# Substitutions in a minibinder against the chaperone CsgH

The target is CsgH from Sphingomonadaceae, a chaperone of curli-like amyloid fiber formation: MIRTILPLIAGMMMTVSAHAAEPELKARILVEDAPNAAKRFVGYVTAQQPFEGRYELVGEKKGVAGNAKVKQAGVVKAAPHQLVRLSHLAFGSIAADDHYTIQLKIYRGKDLAAQDQIVK

The starting design is a 69-residue minibinder: SELEDYRRFLRENADAVRRFFRAGVRMYVEELGDGPEGRRRARRAARRELLPDILFALPGPIEARRAAQ

Structure prediction before any mutation:
């Protein structure tokens, strides 16, 4: 009877990655007040160092009044030590039993630099 | 200095910071209630949850100055 356990060398790569890469920025999705008690989901970026890239903010709702999918995209340009408010997205209405997801992704070229997600 | 950097951050980012924390309070009011106590707890939760994002953006930690004593 042979037991084969192949530990991956992921620990060494993780250690090198921790030494080689500082997070360039943080991404966060928040909800802002909007007229008529609507919800706006807004992307925010906080930057410790200069950053230039792009973002995608995608929302999907499944509800009694129907389904919706909304997408926003644009340029992210942040100076060091900056809080940047990106665009927002909204659904027309959100009932208490509706389900939705909001995803924010920040890219530099093809590389994912930061992300955040809301699931309800 | 770190204090001057902090003051500059607040000055240059004032509108964004205000919007950021207001949005946080809005999210927590839905969980904690819209009454006076609920809003108070929501403000506290938003500050606790979102302050690290602001601290991430700040130049230099205040603790470095104390450690130099």
């Amino acid at each position: 009877m042979i037991r084969t356990i192949l530990p991956l060398i992921a620990g060494m790569m993780m250690t090198v990655s921790a030494h080689a890469a500082e997070p360039e920025l943080k991404a966060r999705i928040l909800v802002e007040d909007a007229p008529n008690a609507a919800k706006r989901f807004v992307g925010y970026v906080t930057a410790q160092q200069p950053f230039e890239g792009r973002y995608e903010l995608v929302g999907e709702k499944k509800g009694v009044a129907g389904n919706a999918k909304v997408k926003q995209a644009g340029v992210v340009k942040a100076a060091p030590h900056q809080l940047v408010r990106l665009s927002h997205l909204a659904f027309g209405s959100i009932a208490a039993d509706d389900h939705y997801t909001i995803q924010l992704k920040i890219y530099r070229g093809k590389d994912l630099a930061a992300q955040d997600q809301i699931v309800k | 200095s770190e204090l001057e950097d902090y003051r500059r951050f607040l000055r240059e980012n004032a509108d964004a910071v205000r919007r950021f924390f207001r949005a946080g309070v809005r999210m927590y009011v839905e969980e904690l209630g819209d009454g006076p106590e609920g809003r108070r707890r929501a403000r506290r939760a938003a500050r606790r949850e979102l302050l690290p994002d602001i601290l991430f953006a700040l130049p230099g930690p205040i603790e470095a100055r104390r450690a130099a004593q």

The site lies mainly on the target's strands and adjoining loops, where hydrophobic L30, Y44 and L83 accompany basic K26, R28 and R85. Binder helix 1 covers the hydrophobic patch, while helix 2 reaches target T46, Q48 and H81.

All structures are predicted, and all outcomes come from scoring their interfaces rather than from measurement. Each step alters the parent, the best design so far; substitutions always refer to the binder.

## Step 1: F20L/F56D

F20 in helix 1 rests on target R28, L30, Y44 and L83, while F56 in helix 2 lies against target P23, L25, K26 and T46 through Q48. With F20L/F56D, predicted affinity is far lower. No reliable pose emerges, plausibly because both aromatic surfaces are gone.

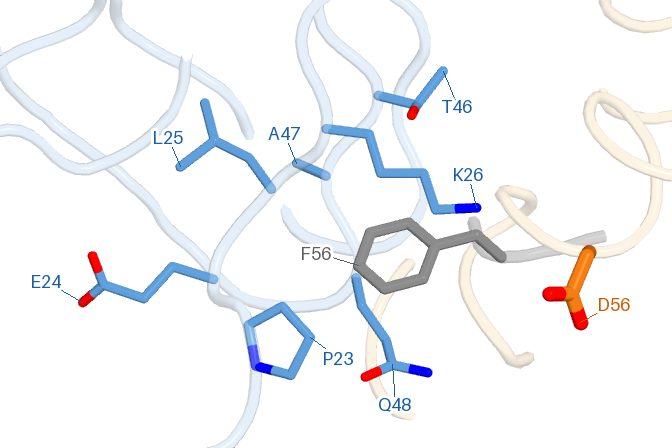
F56D near target K26, T46 and Q48, with the old side chain gray, the new orange and target residues blue. In every panel, a dashed line is a polar contact in that particular model; some don't hold up in repeat predictions, and the text doesn't count them.

## Step 2: F56N

F56N alone exchanges the ring beside target L25 and T46 for a small amide. The variant is inferior by the score. Its placement is uncertain, suggesting that this parent depends on the ring's packing.

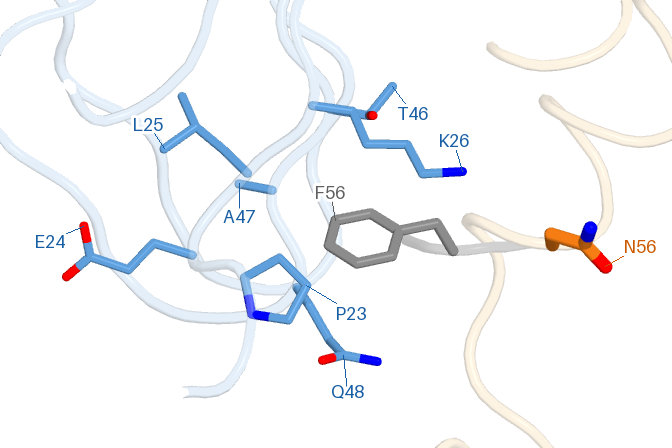
F56N on the parent's pose, near target L25, T46 and Q48.

## Step 3: F56D/A57Y

F56D returns with A57Y, which enlarges an alanine that touches target H81 and hydrogen-bonds to it through the backbone. The pair is computed to be unfavorable. No dependable complex results, so a neighboring ring apparently cannot compensate.

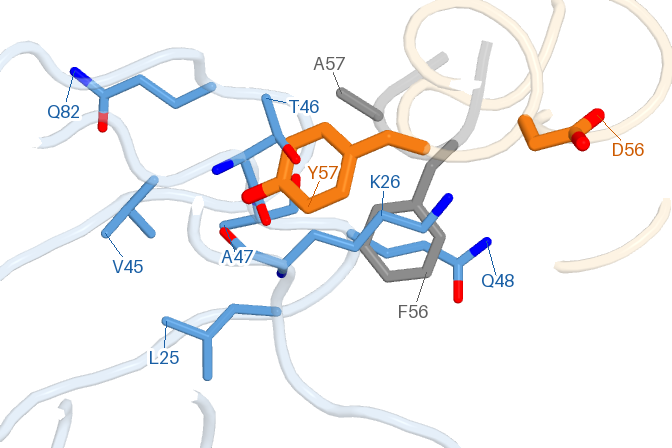
F56D/A57Y on the parent's pose, near target T46, Q48 and Q82.

## Step 4: M27V/F56Q

M27V shortens a helix 1 residue touching target L30 and V31, and F56Q puts an amide in place of the ring. Predicted affinity is lower. The pose is unresolved, and lost packing at either position could be responsible.

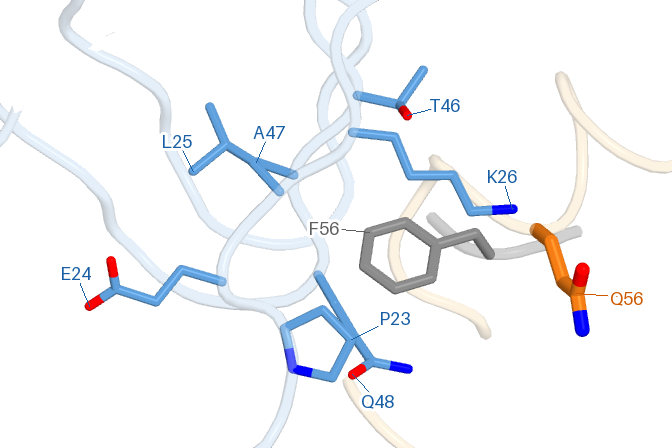
F56Q on the parent's pose, near target L25, K26 and T46.

## Step 5: F20E/I54Q

These substitutions replace F20, on the hydrophobic patch, and I54, which grazes target L83. The result is far inferior by the score, with no convincing pose. Burying a carboxylate among leucines is a likely cost, although I54Q may contribute.

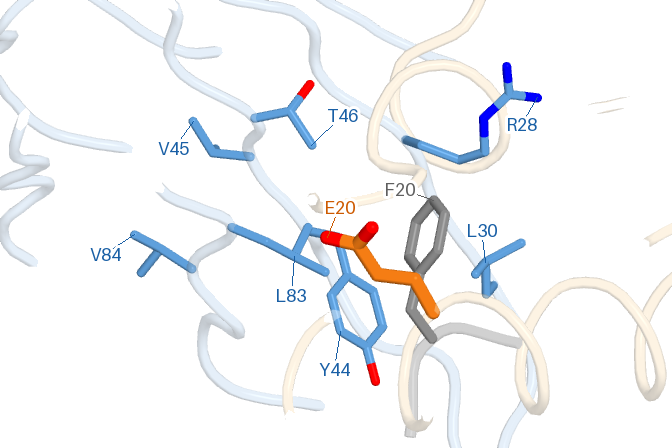
F20E on the parent's pose, near target L30, Y44 and L83.

## Step 6: A16D/P52W

A16 in helix 1 contacts target L83, and P52 in helix 2 only brushes K26. A16D/P52W is computed to be strongly favorable and becomes the parent.

In a shifted pose, D16 retains target L83 and hydrogen-bonds to Y44. Binder E49 gains a salt bridge to target R28, and binder E63 a hydrogen bond to H81. W52 still scarcely reaches K26, so any benefit there may come from removing a proline from a helix. Neither substitution is tested alone.

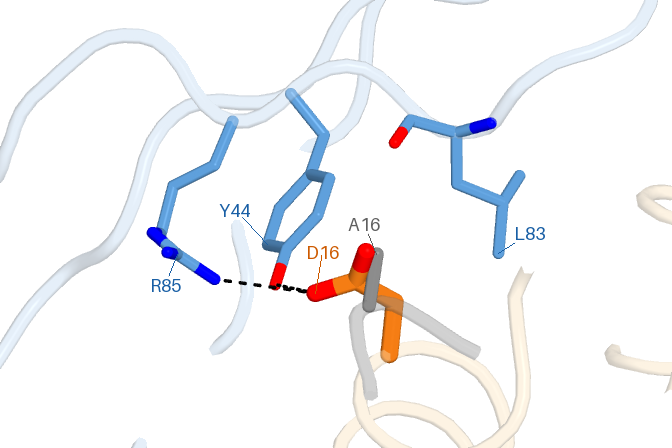
A16D with target Y44, L83 and R85.

## Step 7: P59A/E63R

Both original residues engage target H81, P59 by packing and E63 by a hydrogen bond. Predicted affinity is much lower for P59A/E63R. The binder shifts, leaving A59 without a stable contact and R63 just grazing target Q48; losing the H81 contacts may explain the decline.

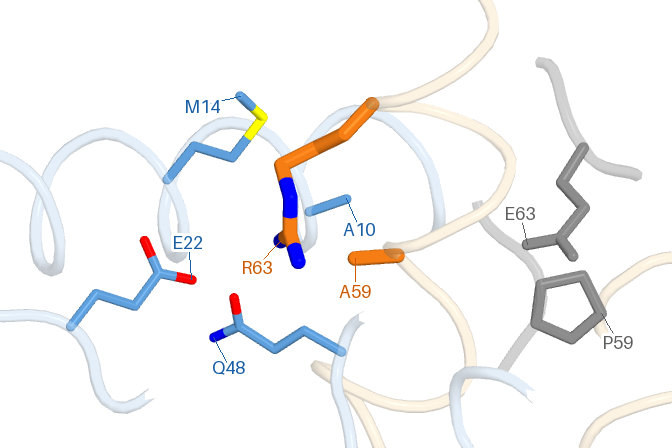
P59A/E63R on the new pose, near target E22 and Q48.

## Step 8: F20M/W52D/F56D

Three aromatics are replaced: F20 on the hydrophobic patch, W52 near target K26, and F56 against L25 and T46. The variant scores as far inferior and cannot be placed reliably. Acids near target K26 seemingly do not repay the lost packing.

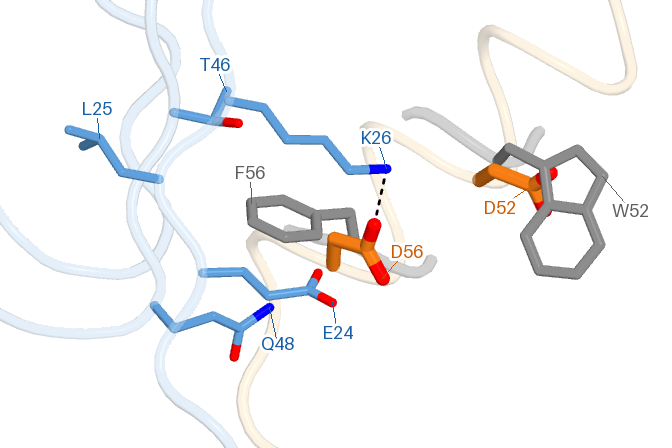
W52D/F56D with target E24, K26 and Q48.

## Step 9: R19Y/E49Q

Binder R19 pairs with target E32, though close to the like charges of R40 and R85, and binder E49 pairs with R28. R19Y/E49Q is computed to be strongly unfavorable. No clear pose remains, perhaps because neither new residue can form a salt bridge.

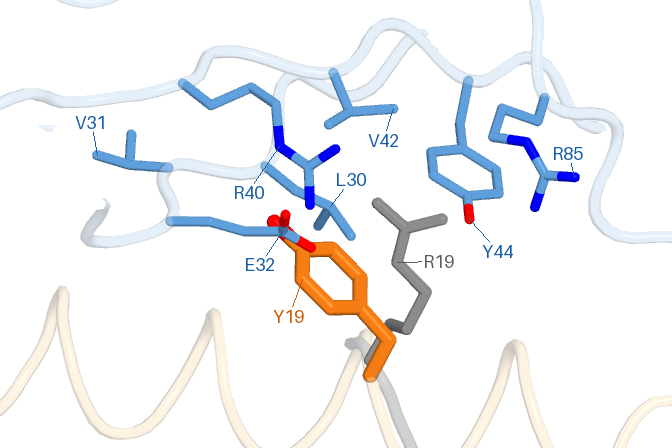
R19Y on the parent's pose, near target E32, R40 and R85.

## Step 10: D16N/F56H

D16N neutralizes the partner of target Y44, while F56H sets a smaller, more polar ring beside L25 and T46. Predicted affinity is far lower. Without a trustworthy pose, contacts cannot show which change matters.

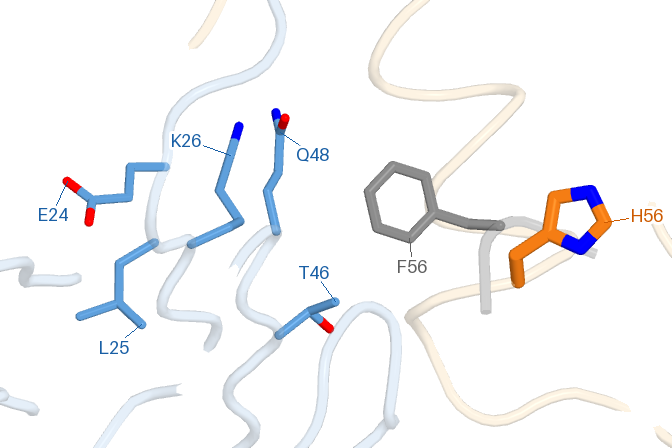
F56H with target L25, K26, T46 and Q48.

## Step 11: P59R

P59R replaces the helix 2 proline resting on target H81. It is superior by the score and is carried forward.

The pose adjusts so that R59 lies against target Q48, while binder P61 and N13 engage H81 and binder A57 and E63 lose their hydrogen bonds to it. Longer reach or a freer backbone may permit this arrangement.

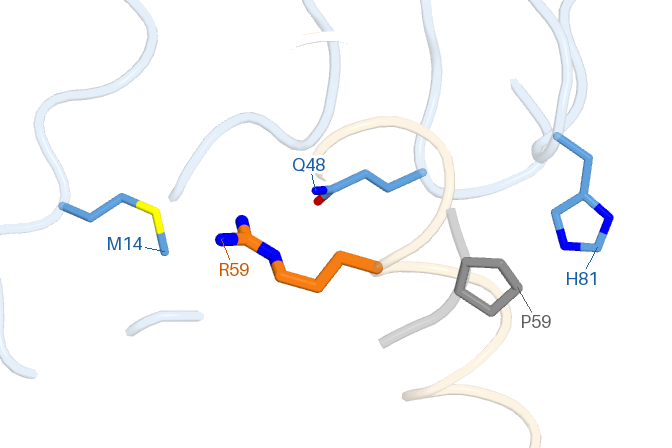
P59R with target M14, Q48 and H81.

## Step 12: D16N/E63R

D16 still bonds to target Y44, whereas E63 now lacks a persistent partner. D16N/E63R gives much lower predicted affinity and no reliable pose. The added net positive charge may suit this basic site poorly.

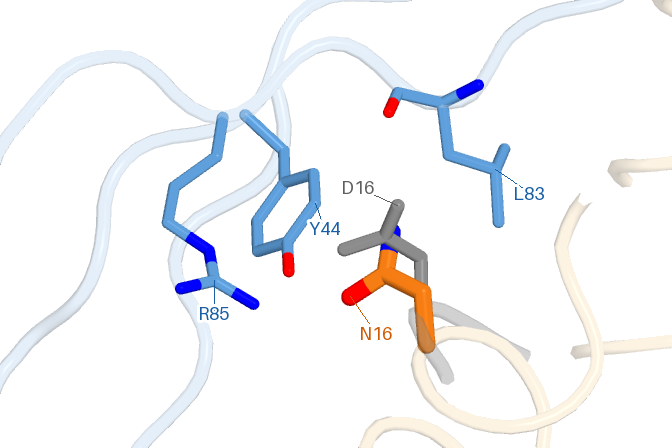
D16N on the parent's pose, near target Y44, L83 and R85.

## Step 13: F9R/R59K

F9 in helix 1 covers target H81, Q82 and L83, and R59 touches Q48. By the score, F9R/R59K is far inferior. Its binding mode is undetermined; exchanging a packed ring for a charge seems the larger disturbance, but is not isolated.

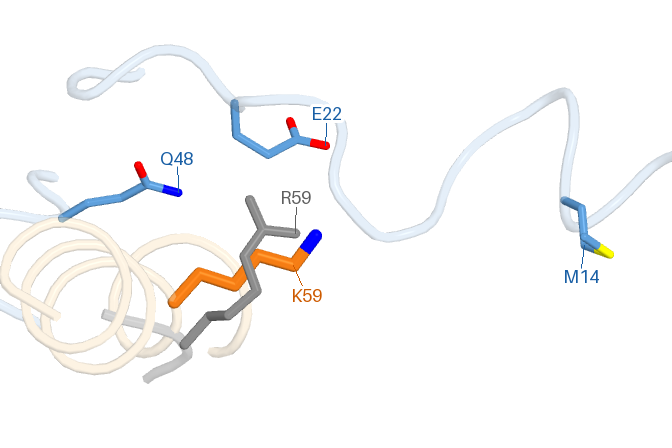
R59K with target M14, E22 and Q48.

## Step 14: V29L/D53L/R59D

V29 has no regular target contact, D53 forms salt bridges with target K26 and R28, and R59 meets Q48. The triple substitution is computed to be strongly unfavorable.

L53 reaches target T46 and L83, but D59 hardly touches Q48 and binder D16 loses Y44. The new packing apparently fails to offset these losses and the missing salt bridges.

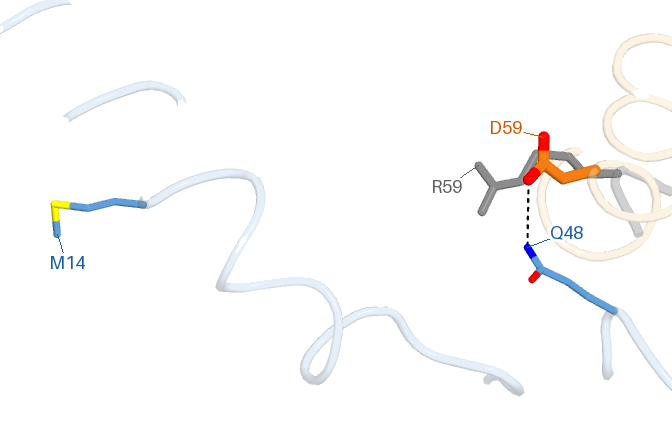
R59D with target M14 and Q48.

## Step 15: D53F/F56N

D53F replaces the acid bridging target K26 and R28, and F56N the ring contacting M12, E24 through K26, T46 and Q48. Predicted affinity is higher, and both substitutions pass into the parent.

The binder shifts, with F53 lying across target K26 through R28, Y44 through T46, and L83, its backbone bonded to T46. N56 hydrogen-bonds to target T46 and Q48. Since F56N alone is unfavorable in step 2, the new ring probably takes over the anchoring and frees position 56 for polar contacts, although the parents also differ.

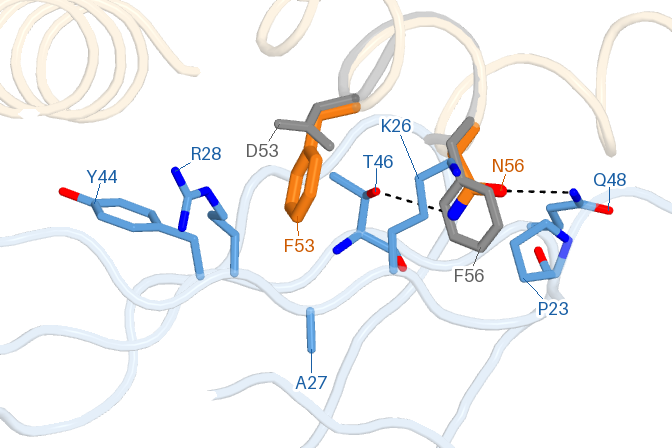
D53F/F56N on the new pose, near target K26, R28, Y44 and T46.

## Step 16: N13W/D16V/R59K

N13 bonds to the backbone of target H81 and L83, D16 now touches L83 and R85, and R59 pairs with E22. Their replacement is far inferior by the score, leaving no credible pose. Tryptophan may crowd the loop while forfeiting the amide's hydrogen bonds.

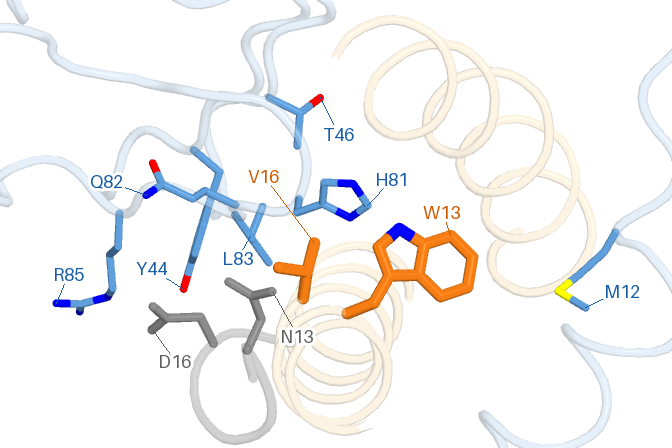
N13W/D16V on the parent's pose, near target H81, L83 and R85.

## Step 17: F9N/F20I

This pair replaces two helix 1 rings that both contact target L83. Predicted affinity is much lower. The complex is poorly defined, consistent with smaller side chains leaving the loop and hydrophobic patch uncovered.

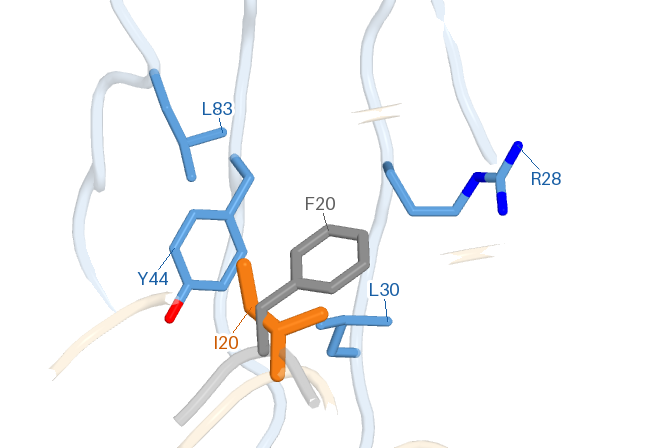
F20I with target R28, L30, Y44 and L83.

## Step 18: N13S/N56E

Both asparagines bond to the target backbone, N13 at H81 and L83, and N56 at T46. N13S/N56E is computed to be strongly unfavorable, with no dependable placement. Serine may be too short, and glutamate's carboxylate cannot donate hydrogen bonds.

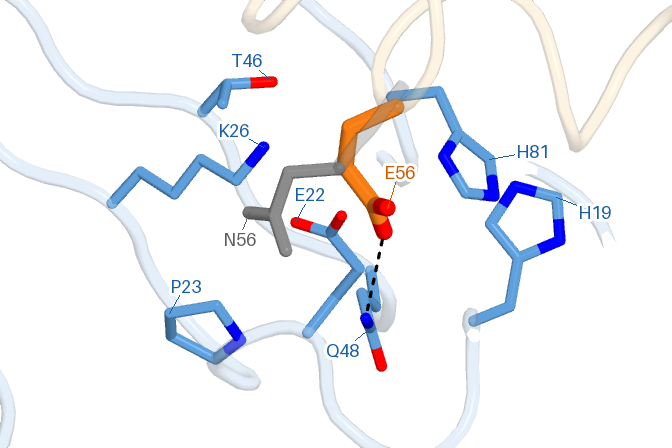
N56E with target K26, T46 and Q48.

## Step 19: D16N/G24L/P61I

D16 touches target L83 and R85, G24 in helix 1 barely reaches L30, and P61 in helix 2 rests on P80 and H81. The combination is superior by the score and is retained.

As the pose shifts, N16 bonds to the backbone of target L83, L24 covers L30 and I61 keeps P80. Binder W52 and N56 gain hydrogen bonds, while M27 loses its packing. Leucine plausibly fills space left by glycine. D16N also appears in the unfavorable steps 10 and 12, so its own contribution is uncertain.

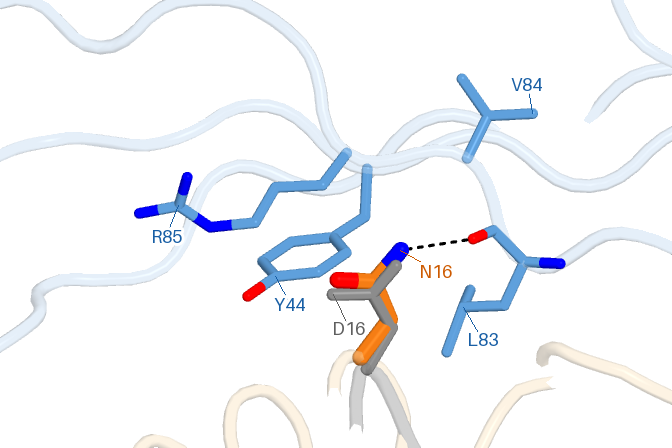
D16N with target Y44, L83 and R85.

## The resulting design: A16N/G24L/P52W/D53F/F56N/P59R/P61I

Step 19 yields the best design, with a confidently modelled interface and far higher predicted affinity than the start: SELEDYRRFLRENADNVRRFFRALVRMYVEELGDGPEGRRRARRAARRELLWFILNALRGIIEARRAAQ

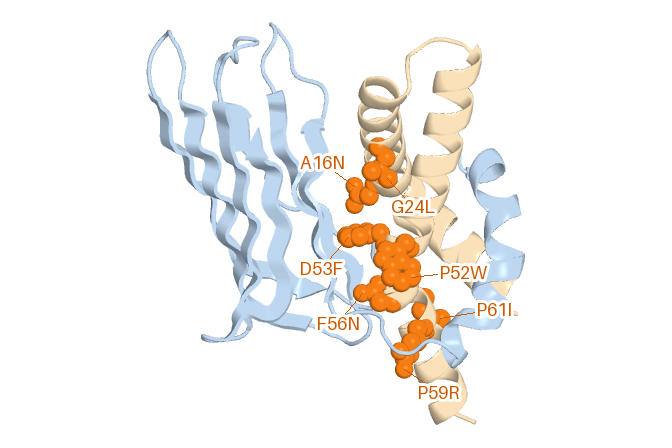
The final complex, with the target pale blue, the binder pale orange and side chains differing from the start as orange spheres.

On binder helix 1, the predictions favor aromatic rings at 9 and 20, covering the target's H81 to L83 loop and hydrophobic patch, and an amide at 13 for the loop's backbone. A small polar residue at 16 and leucine at 24 fit as well, though all this evidence comes from combined substitutions.

On helix 2, they favor an aromatic anchor near target K26 and T46, best supplied by F53 alongside a hydrogen-bonding N56. Binder R59 near target Q48 is the one isolated gain. The best design also keeps an acid at 49 facing target R28, with tryptophan at 52 and isoleucine at 61.

The predictions argue against removing the ring at 56 without providing one at 53, and against combinations that strip the helix 1 rings, replace the amides at 13 and 56, or place aspartate at 59 or arginine at 63.